# Side-chain changes in a nanobody against a HAD family hydrolase

The target is a HAD family hydrolase from the TACK group, or possibly one domain of it: MQERFMKERANQHKTKKGQHSMNVTRLKAKGIFFDLDGTIVDSREAYYEAARTAFQAIGQEPPKTKVALEIPRMLERKQPINNLIKGDIHKFLEVYLKTYYSITTEKTKPLPNVSTTLETLSRKVKLALITMRAFPKENIIKELEDFRLAKYFTYVVTALDTHKPKPSPEALIKSVKALDVQMCDCIIVGDSISDMRAGKAAGSKTVAVLSGLFSRQELVEENPDLIIKDVTVLPKFIE

The starting nanobody, numbered sequentially like the target, is: QVQLQESGGGLVQAGGSLRLSCAASGNLLSFWVMGWYRQAPGKEREFVAAIPSDGRAYYADSVKGRFTISRDNAKNTVYLQMNSLKPEDTAVYYCASVGEGYWGQGTQVTVSS

Structure prediction before any mutation:
């Protein structure tokens, strides 16, 4: 009750839009930084397959999808996974990460209507992609080309291109410089706690999407400027 | 807490070889993408090579075919074999856990002409 009450009061600033946020929630933007996994592409199949394979490798029956997808969420939060693993945690993580890196590109697909959304936004603002995937940017660009999305992005930053990961603002600082815009005229759009924290640390506006692994309740706690179901809603809020 | 310690740097003639090592404290090396970066005087730290947990290595274009990254998870160690060294390879070389933010202190590599 106390935790839900606090989350509901924090969410009142954003979700009670009919009184305050709807009338003032128009975001001035000259640059938008998009996360990849859970924001532009759906990576849940890759996460689930990696988790399922790792559970099988330690002789544990894979749990239902919802429970299996706690693994990537908890790892991103740096939370222990001991209560989900009834065996060799080291072997579990080794198989999980090895599988994930081997299947990521073939097991991801664009989220619905992302292409139309990016086309609309790119006519008005500069777009950059920021991902924590540890691949050369050329590999990410090739994946975007295969999806016919690469043409909308002016700049791509991967985990290989930065020294400190999100929630550090480093990737946003690199991107704003490459886009030749001011950070105060920029928005980070992402599905994770790390995205919201990176944006606030950088001084950009923050938009959370519900298309990834994190719940509305978790994202509300980070006080984003806007929470939307997915990126297709974003054009309505851009000036 | 993870600590990374590089070794194997030194002075070498152009065309020569060096092997860098990165010893990790803690038992997390096998899970992470491990990488080598370098920083020449007056330049930004740049990517050299990375090896994810699946063992598929990635290289900067400037070192492809000359450098090989590898890992020995039993020894908690990552290696960079550097062959056909050029003066432009002169830099401090850093070991890193890509995406996790752990860095070594660096080891100097100097390639004389």
């Amino acid at each position: 009750m106390q935790e839900r009450f606090m989350k509901e009061r924090a969410n009142q600033h954003k979700t009670k839009k009919g009184q305050h946020s709807m009338n003032v929630t128009r975001l001035k933007a000259k640059g938008i930084f998009f996360d990849l996994d859970g924001t532009i592409v759906d990576s849940r199949e890759a996460y689930y397959e990696a988790a399922r394979t790792a559970f099988q490798a330690i002789g544990q029956e894979p749990p239902k999808t919802k429970v299996a997808l706690e693994i990537p969420r908890m790892l991103e939060r740096k939370q222990p996974i001991n209560n989900l693993i009834k065996g060799d945690i080291h072997k579990f993580l080794e198989v999980y990460l090895k599988t994930y890196y081997s299947i990521t590109t073939e097991k991801t697909k664009p989220l619905p209507n992302v292409s139309t959304t990016l086309e609309t936004l790119s006519r008005k603002v500069k777009l950059a992609l920021i991902t924590m995937r540890a691949f050369p940017k050329e590999n990410i660009i090739k994946e975007l080309e295969d999806f016919r999305l690469a043409k909308y992005f002016t700049y791509v930053v991967t985990a290989l291109d930065t020294h400190k990961p999100k929630p550090s603002p480093e990737a946003l600082i690199k991107s704003v410089k490459a886009l030749d815009v001011q950070m105060c005229d920029c928005i980070i759009v992402g599905d994770s706690i790390s995205d919201m924290r990176a944006g606030k640390a950088a001084g950009s506006k923050t938009v959370a999407v519900l298309s990834g692994l994190f719940s509305r309740q978790e994202l509300v706690e980070e006080n984003p400027d806007l929470i939307i179901k997915d990126v297709t809603v974003l054009p309505k809020f851009i000036e | 807490q993870v600590q990374l310690q590089e070794s194997g740097g030194g002075l070498v003639q152009a065309g020569g070889s060096l092997r860098l090592s990165c010893a990790a404290s803690g038992n997390l090396l096998s899970f992470w993408v491990m990488g080598w970066y370098r920083q020449a005087p007056g330049k930004e730290r740049e990517f050299v090579a990375a090896i994810p947990s699946d063992g598929r290595a990635y290289y900067a274009d400037s070192v492809k075919g000359r450098f090989t990254i590898s890992r020995d998870n039993a020894k908690n160690t990552v290696y960079l074999q550097m062959n056909s060294l050029k003066p432009e390879d002169t830099a401090v070389y850093y070991c890193a856990s890509v995406g996790e933010g752990y860095w070594g202190q660096g080891t100097q590599v100097t390639v004389s002409s």

All structures and binding effects described here come from computation rather than measurement.

## 1. Position 28

Changing L to R at position 28, in the binder's CDR1, is predicted to strengthen binding. The leucine has no stable partner, whereas the arginine lies against H90 on a target helix, probably helped by its longer reach. This variant becomes the parent sequence.

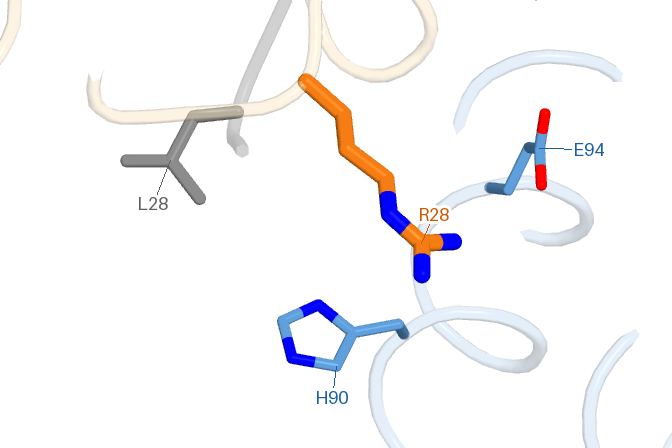
L to R at position 28 near target H90 and E94, with the old side chain gray, the new one orange and target residues blue. These views use one predicted model apiece and draw its polar contacts as dashes; a bond that most other predictions lack is treated as absent in the text.

## 2. Position 29

Replacing L with A at position 29 of CDR1 is predicted to weaken binding. The leucine makes no lasting target contact and the alanine only grazes target H90, yet the binder shifts. Its W32 meets target L97, K98 and Y101, while its R28 and F31 leave H90 and its S30 leaves target E94. The leucine may support the loop's shape, and it is kept.

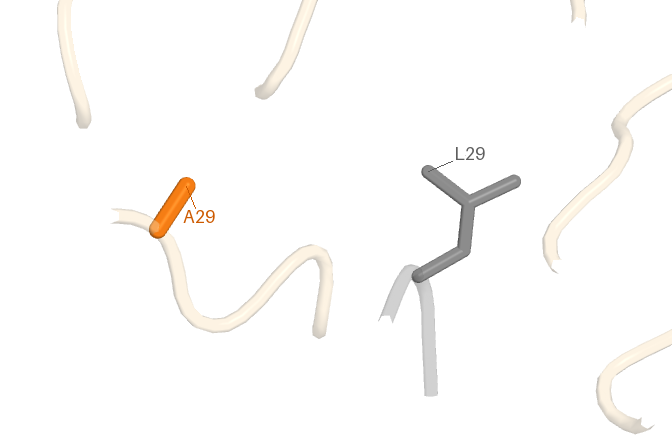
L to A at position 29, with the old binder superimposed on the new pose.

## 3. Positions 32 and 58

Two changes, W to F at position 32 (CDR1) and Y to F at position 58 (CDR2), together strengthen predicted binding. Neither residue at 32 holds a target contact. Without its hydroxyl, ring 58 keeps target F135 and P136 but loses N139. Binder R28 gains a salt bridge to target E94, and binder A50 leaves target L160. Neither change can be credited alone, and both enter the parent sequence.

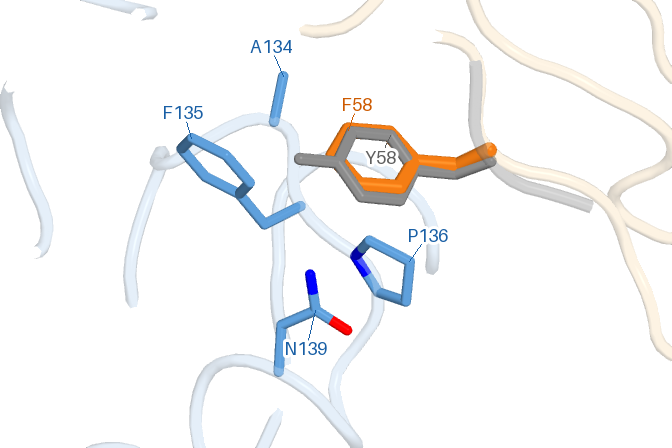
Y to F at position 58, with target A134, F135, P136 and N139.

## 4. Positions 52 and 99

Binding is predicted to weaken greatly with P to K at position 52 (CDR2) and G to A at position 99 (CDR3). The lysine retains the proline's contact with target Y101, adding F135 and a hydrogen bond to the A134 backbone. Residue 99 stays marginal. However, binder R28 loses its bonds to target H90 and E94, and binder S30 slips from E94, which may outweigh the local gains. Both changes are dropped.

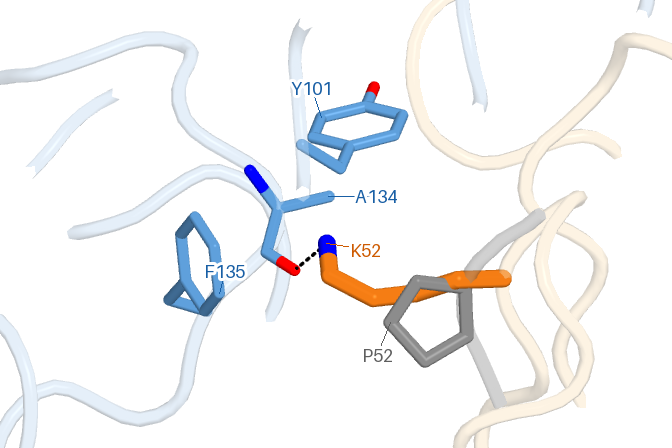
P to K at position 52, with target Y101, A134 and F135.

## 5. Position 100

A change of E to G at position 100, in CDR3, is predicted to weaken binding severely. In the parent sequence, the glutamate only brushes target K78 and P165. The variant has no reliable docked arrangement, so contacts cannot explain the loss, although glycine may make the loop too flexible. The glutamate stays.

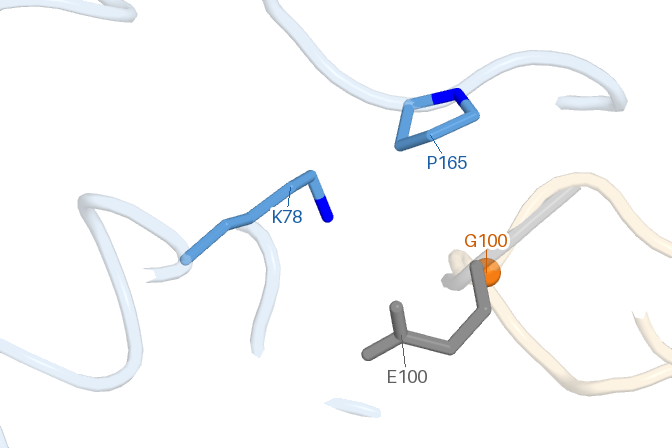
E to G at position 100, overlaid on the earlier design's pose, with target K78 and P165.

## 6. Positions 56 and 58

In CDR2, R to F at position 56 with F to V at position 58 is predicted to weaken binding sharply. Residue 56 trades a faint contact with target Y101 for packing against F135, while the small valine keeps P136 but loses F135. Binder R28 and S30 also lose their polar links to target H90 and E94. A ring at 56 apparently cannot replace one at 58, and the pair is discarded.

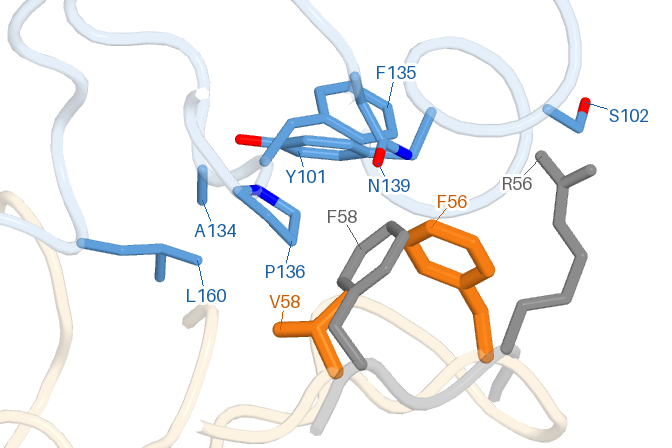
R to F at position 56 and F to V at position 58, with target residues including Y101, F135 and P136.

## 7. Positions 56 and 58

Pairing R to L at position 56 with F to N at position 58 gives much weaker predicted binding. No placement of the binder is trustworthy. Small, polar asparagine plausibly covers target F135 and P136 poorly, but the loss of the arginine could also matter. The parent sequence stands.

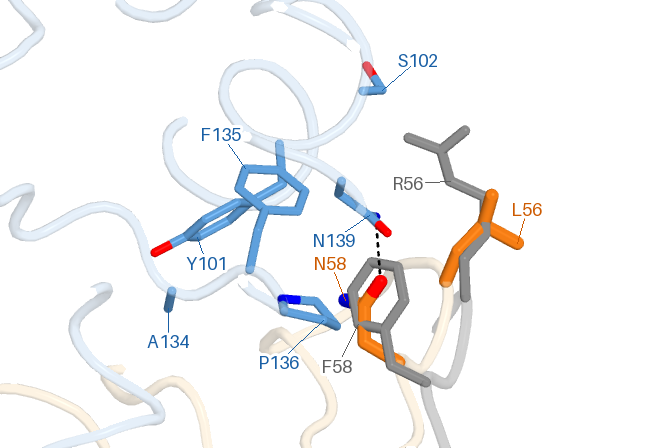
R to L at position 56 and F to N at position 58, with target residues including Y101, F135 and P136.

## 8. Positions 58 and 99

Combining F to Y at position 58 with G to L at position 99 is predicted to strengthen binding. The tyrosine regains target N139, and the leucine makes a hydrophobic contact with target M132, which glycine only skims. Binder A50 and D54 gain target L160 and K98 respectively, although binder R28 loses its salt bridge and V98 leaves target A134. Better coverage of M132 is a plausible but unisolated cause. Both changes join the parent sequence.

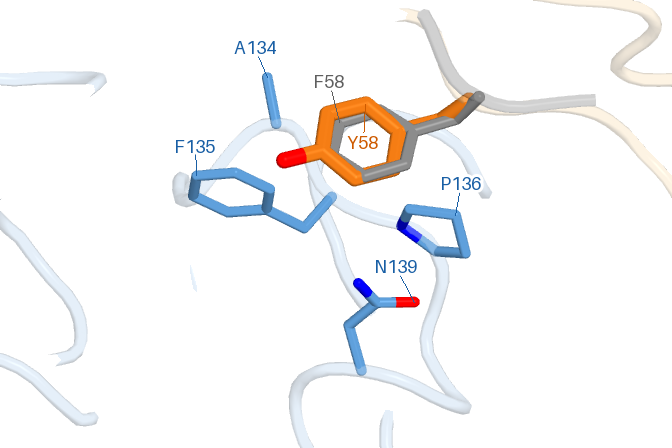
F to Y at position 58, with target A134, F135, P136 and N139.

## 9. Positions 29 and 100

Together, L to A at position 29 and E to G at position 100 are predicted to weaken binding substantially. The alanine just reaches target L93, and residue 100 still skims target P165. Binder F32 gains target L97, but binder F31 loses H90 and L93, and binder S30 loses E94, suggesting a displaced CDR1. Neither change is retained.

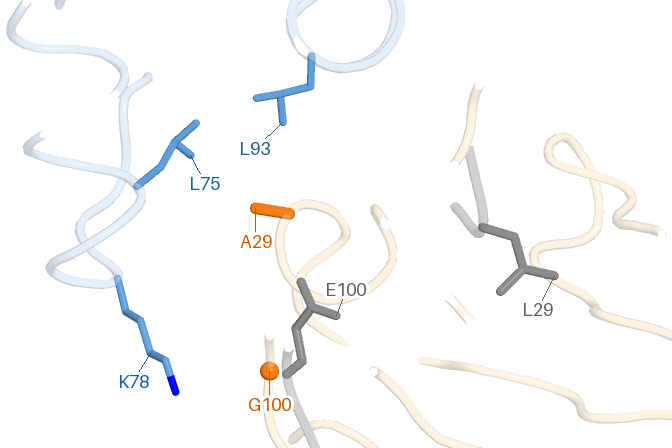
L to A at position 29 and E to G at position 100, with target L75, K78 and L93.

## 10. Positions 30 and 52

Predicted binding weakens with S to D at position 30 (CDR1) and P to R at position 52 (CDR2). The serine hydrogen-bonds to target E94, whereas the aspartate bonds to target H90, perhaps avoiding a like charge, and binder R28 loses that histidine. Arginine at 52 preserves the contact with target Y101, but binder V33 loses its own. The pair is set aside.

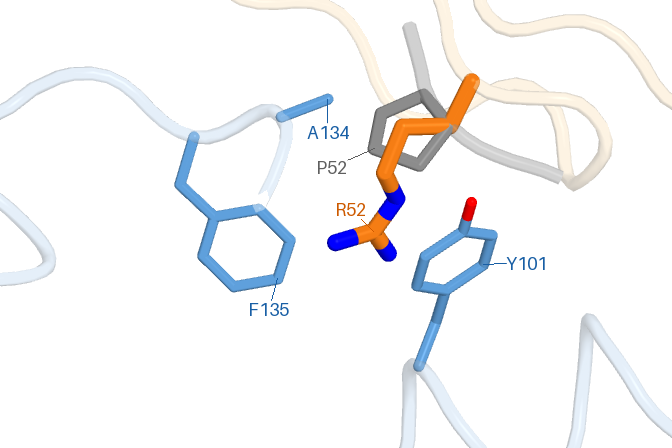
P to R at position 52, with target Y101, A134 and F135.

## 11. Positions 33 and 101

The variant with V to L at position 33 (CDR1) and G to P at position 101 (CDR3) is predicted to bind far more weakly. The valine sits against target Y101 and A134, which the larger leucine hardly reaches, while the proline rests on target P165. The binder shifts: its L29 and F32 meet the target's H90 helix as its R28, S30 and F31 lose contacts there. Crowding or altered loop geometry could be responsible, and neither change is kept.

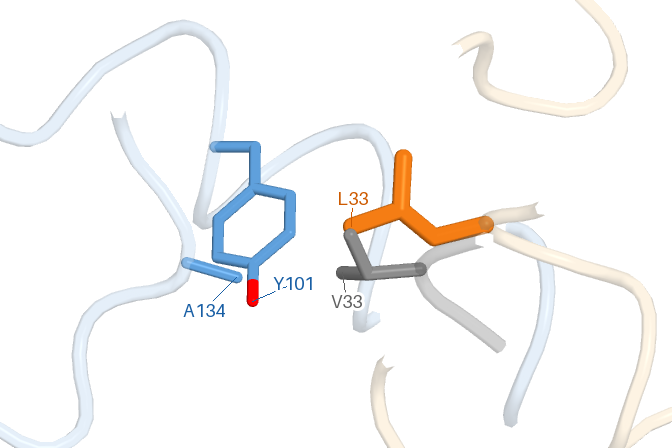
V to L at position 33, with target Y101 and A134.

## 12. Positions 31 and 98

Changing F to L at position 31 (CDR1) and V to I at position 98 (CDR3) leaves predicted binding about the same. The leucine loses target H90 but keeps L93, E94 and L97, and the isoleucine, like valine, contacts target A159 and L160. Similar hydrophobic side chains seem tolerated, but the parent sequence is unchanged.

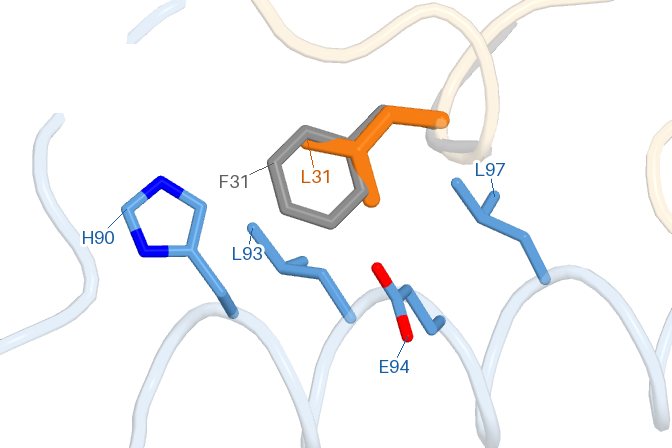
F to L at position 31, with target H90, L93, E94 and L97.

## 13. Positions 98 and 99

Within CDR3, V to F at position 98 plus L to V at position 99 is predicted to weaken binding drastically. The variant's placement is uncertain. Phenylalanine may be too bulky beside target A159 and L160, or valine too short to reach target M132. Both are rejected.

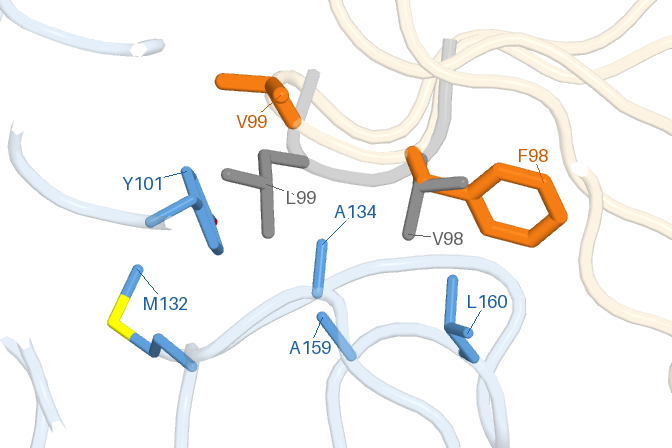
V to F at position 98 and L to V at position 99, with target residues including M132, A159 and L160.

## 14. Positions 56 and 58

Introducing R to K at position 56 and Y to H at position 58 weakens predicted binding. In the current parent sequence, the arginine hydrogen-bonds to the backbone of target Y101 and S102. Lysine finds no stable partner, suggesting that charge alone is insufficient. Histidine keeps target F135 and P136 but misses N139. Neither is adopted.

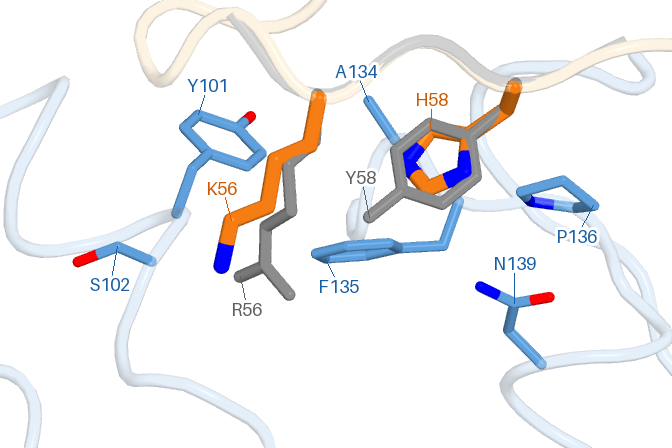
R to K at position 56 and Y to H at position 58, with target residues including Y101, S102, F135 and N139.

## 15. Position 29

On the current parent sequence, L to A at position 29 alone is predicted to weaken binding greatly. Neither residue engages the target consistently. Binder F32 moves against target L97, K98 and Y101, while binder R28, S30 and F31 lose contacts with H90 or E94. This again suggests that the leucine, which stays, organizes CDR1.

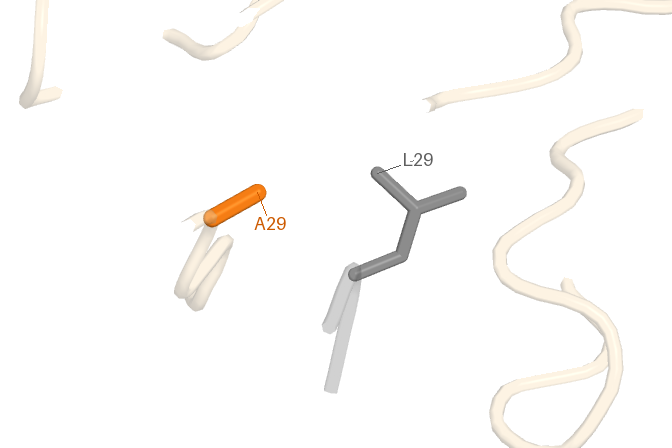
L to A at position 29, with the old binder overlaid on the new pose.

## 16. Position 100

By itself, E to G at position 100 causes a large drop in predicted binding. Only a faint contact with target P165 disappears, too little to explain the result. An effect on CDR3 conformation remains possible, and the glutamate is retained.

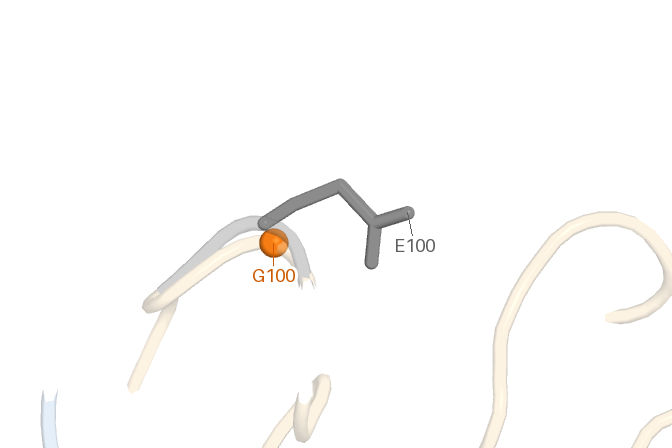
E to G at position 100, with no target residue near enough to draw.

## 17. Positions 54 and 101

With D to P at position 54 (CDR2) and G to T at position 101 (CDR3), binding is predicted to weaken steeply. The aspartate lies against target K98, Y101 and S102, all of which proline abandons. The threonine contacts target K164 and P165, but binder F31 loses target E94 and L97, and binder R28 loses its hydrogen bond to H90. The gains near P165 apparently cannot offset losses along the helix, so both changes are dropped.

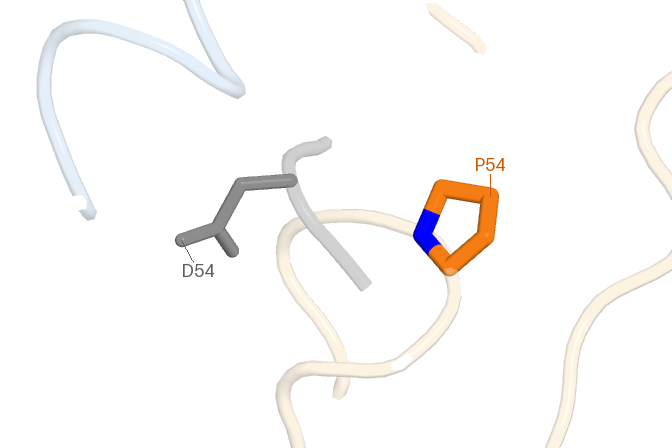
D to P at position 54, with the old binder superimposed on the new pose.

## The resulting design

Variant 8 is the best overall, with a confidently modelled interface and far stronger predicted binding than the start. It carries L to R at position 28, W to F at position 32 and G to L at position 99.

Its sequence is: QVQLQESGGGLVQAGGSLRLSCAASGNRLSFFVMGWYRQAPGKEREFVAAIPSDGRAYYADSVKGRFTISRDNAKNTVYLQMNSLKPEDTAVYYCASVLEGYWGQGTQVTVSS

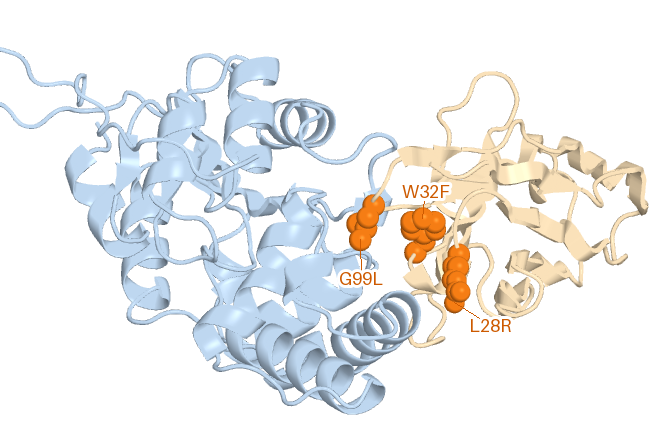
The final complex, with the target pale blue, the binder pale orange and side chains differing from the start as orange spheres.

## What the predictions favor

Along the target helix from H90 to S102, the predictions favor binder R28 beside H90, a small hydrogen-bonding S30 at E94, and a hydrophobic residue at 31 over L93 and L97. Binder V33, P52 and D54 surround target Y101, and binder R56 bonds to the nearby backbone.

Target F135 and P136 appear to suit an aromatic ring at binder position 58, either Y or F. Target A159, L160 and M132 are best served by V or I at binder position 98 and L at 99. Untested framework residues complete the interface: binder Y37 and F47 meet target L160, and binder R45 and W103 meet target H163.

The predictions argue against replacing binder L29 with alanine or E100 with glycine, despite their sparse contacts. With less certainty, because the changes come in pairs, they also disfavor long basic residues at 52, bulkier ones at 33 or 101, phenylalanine at 98, proline at 54 and loss of the ring at 58. New contacts seldom compensate when CDR1 loses its hold on target H90 and E94.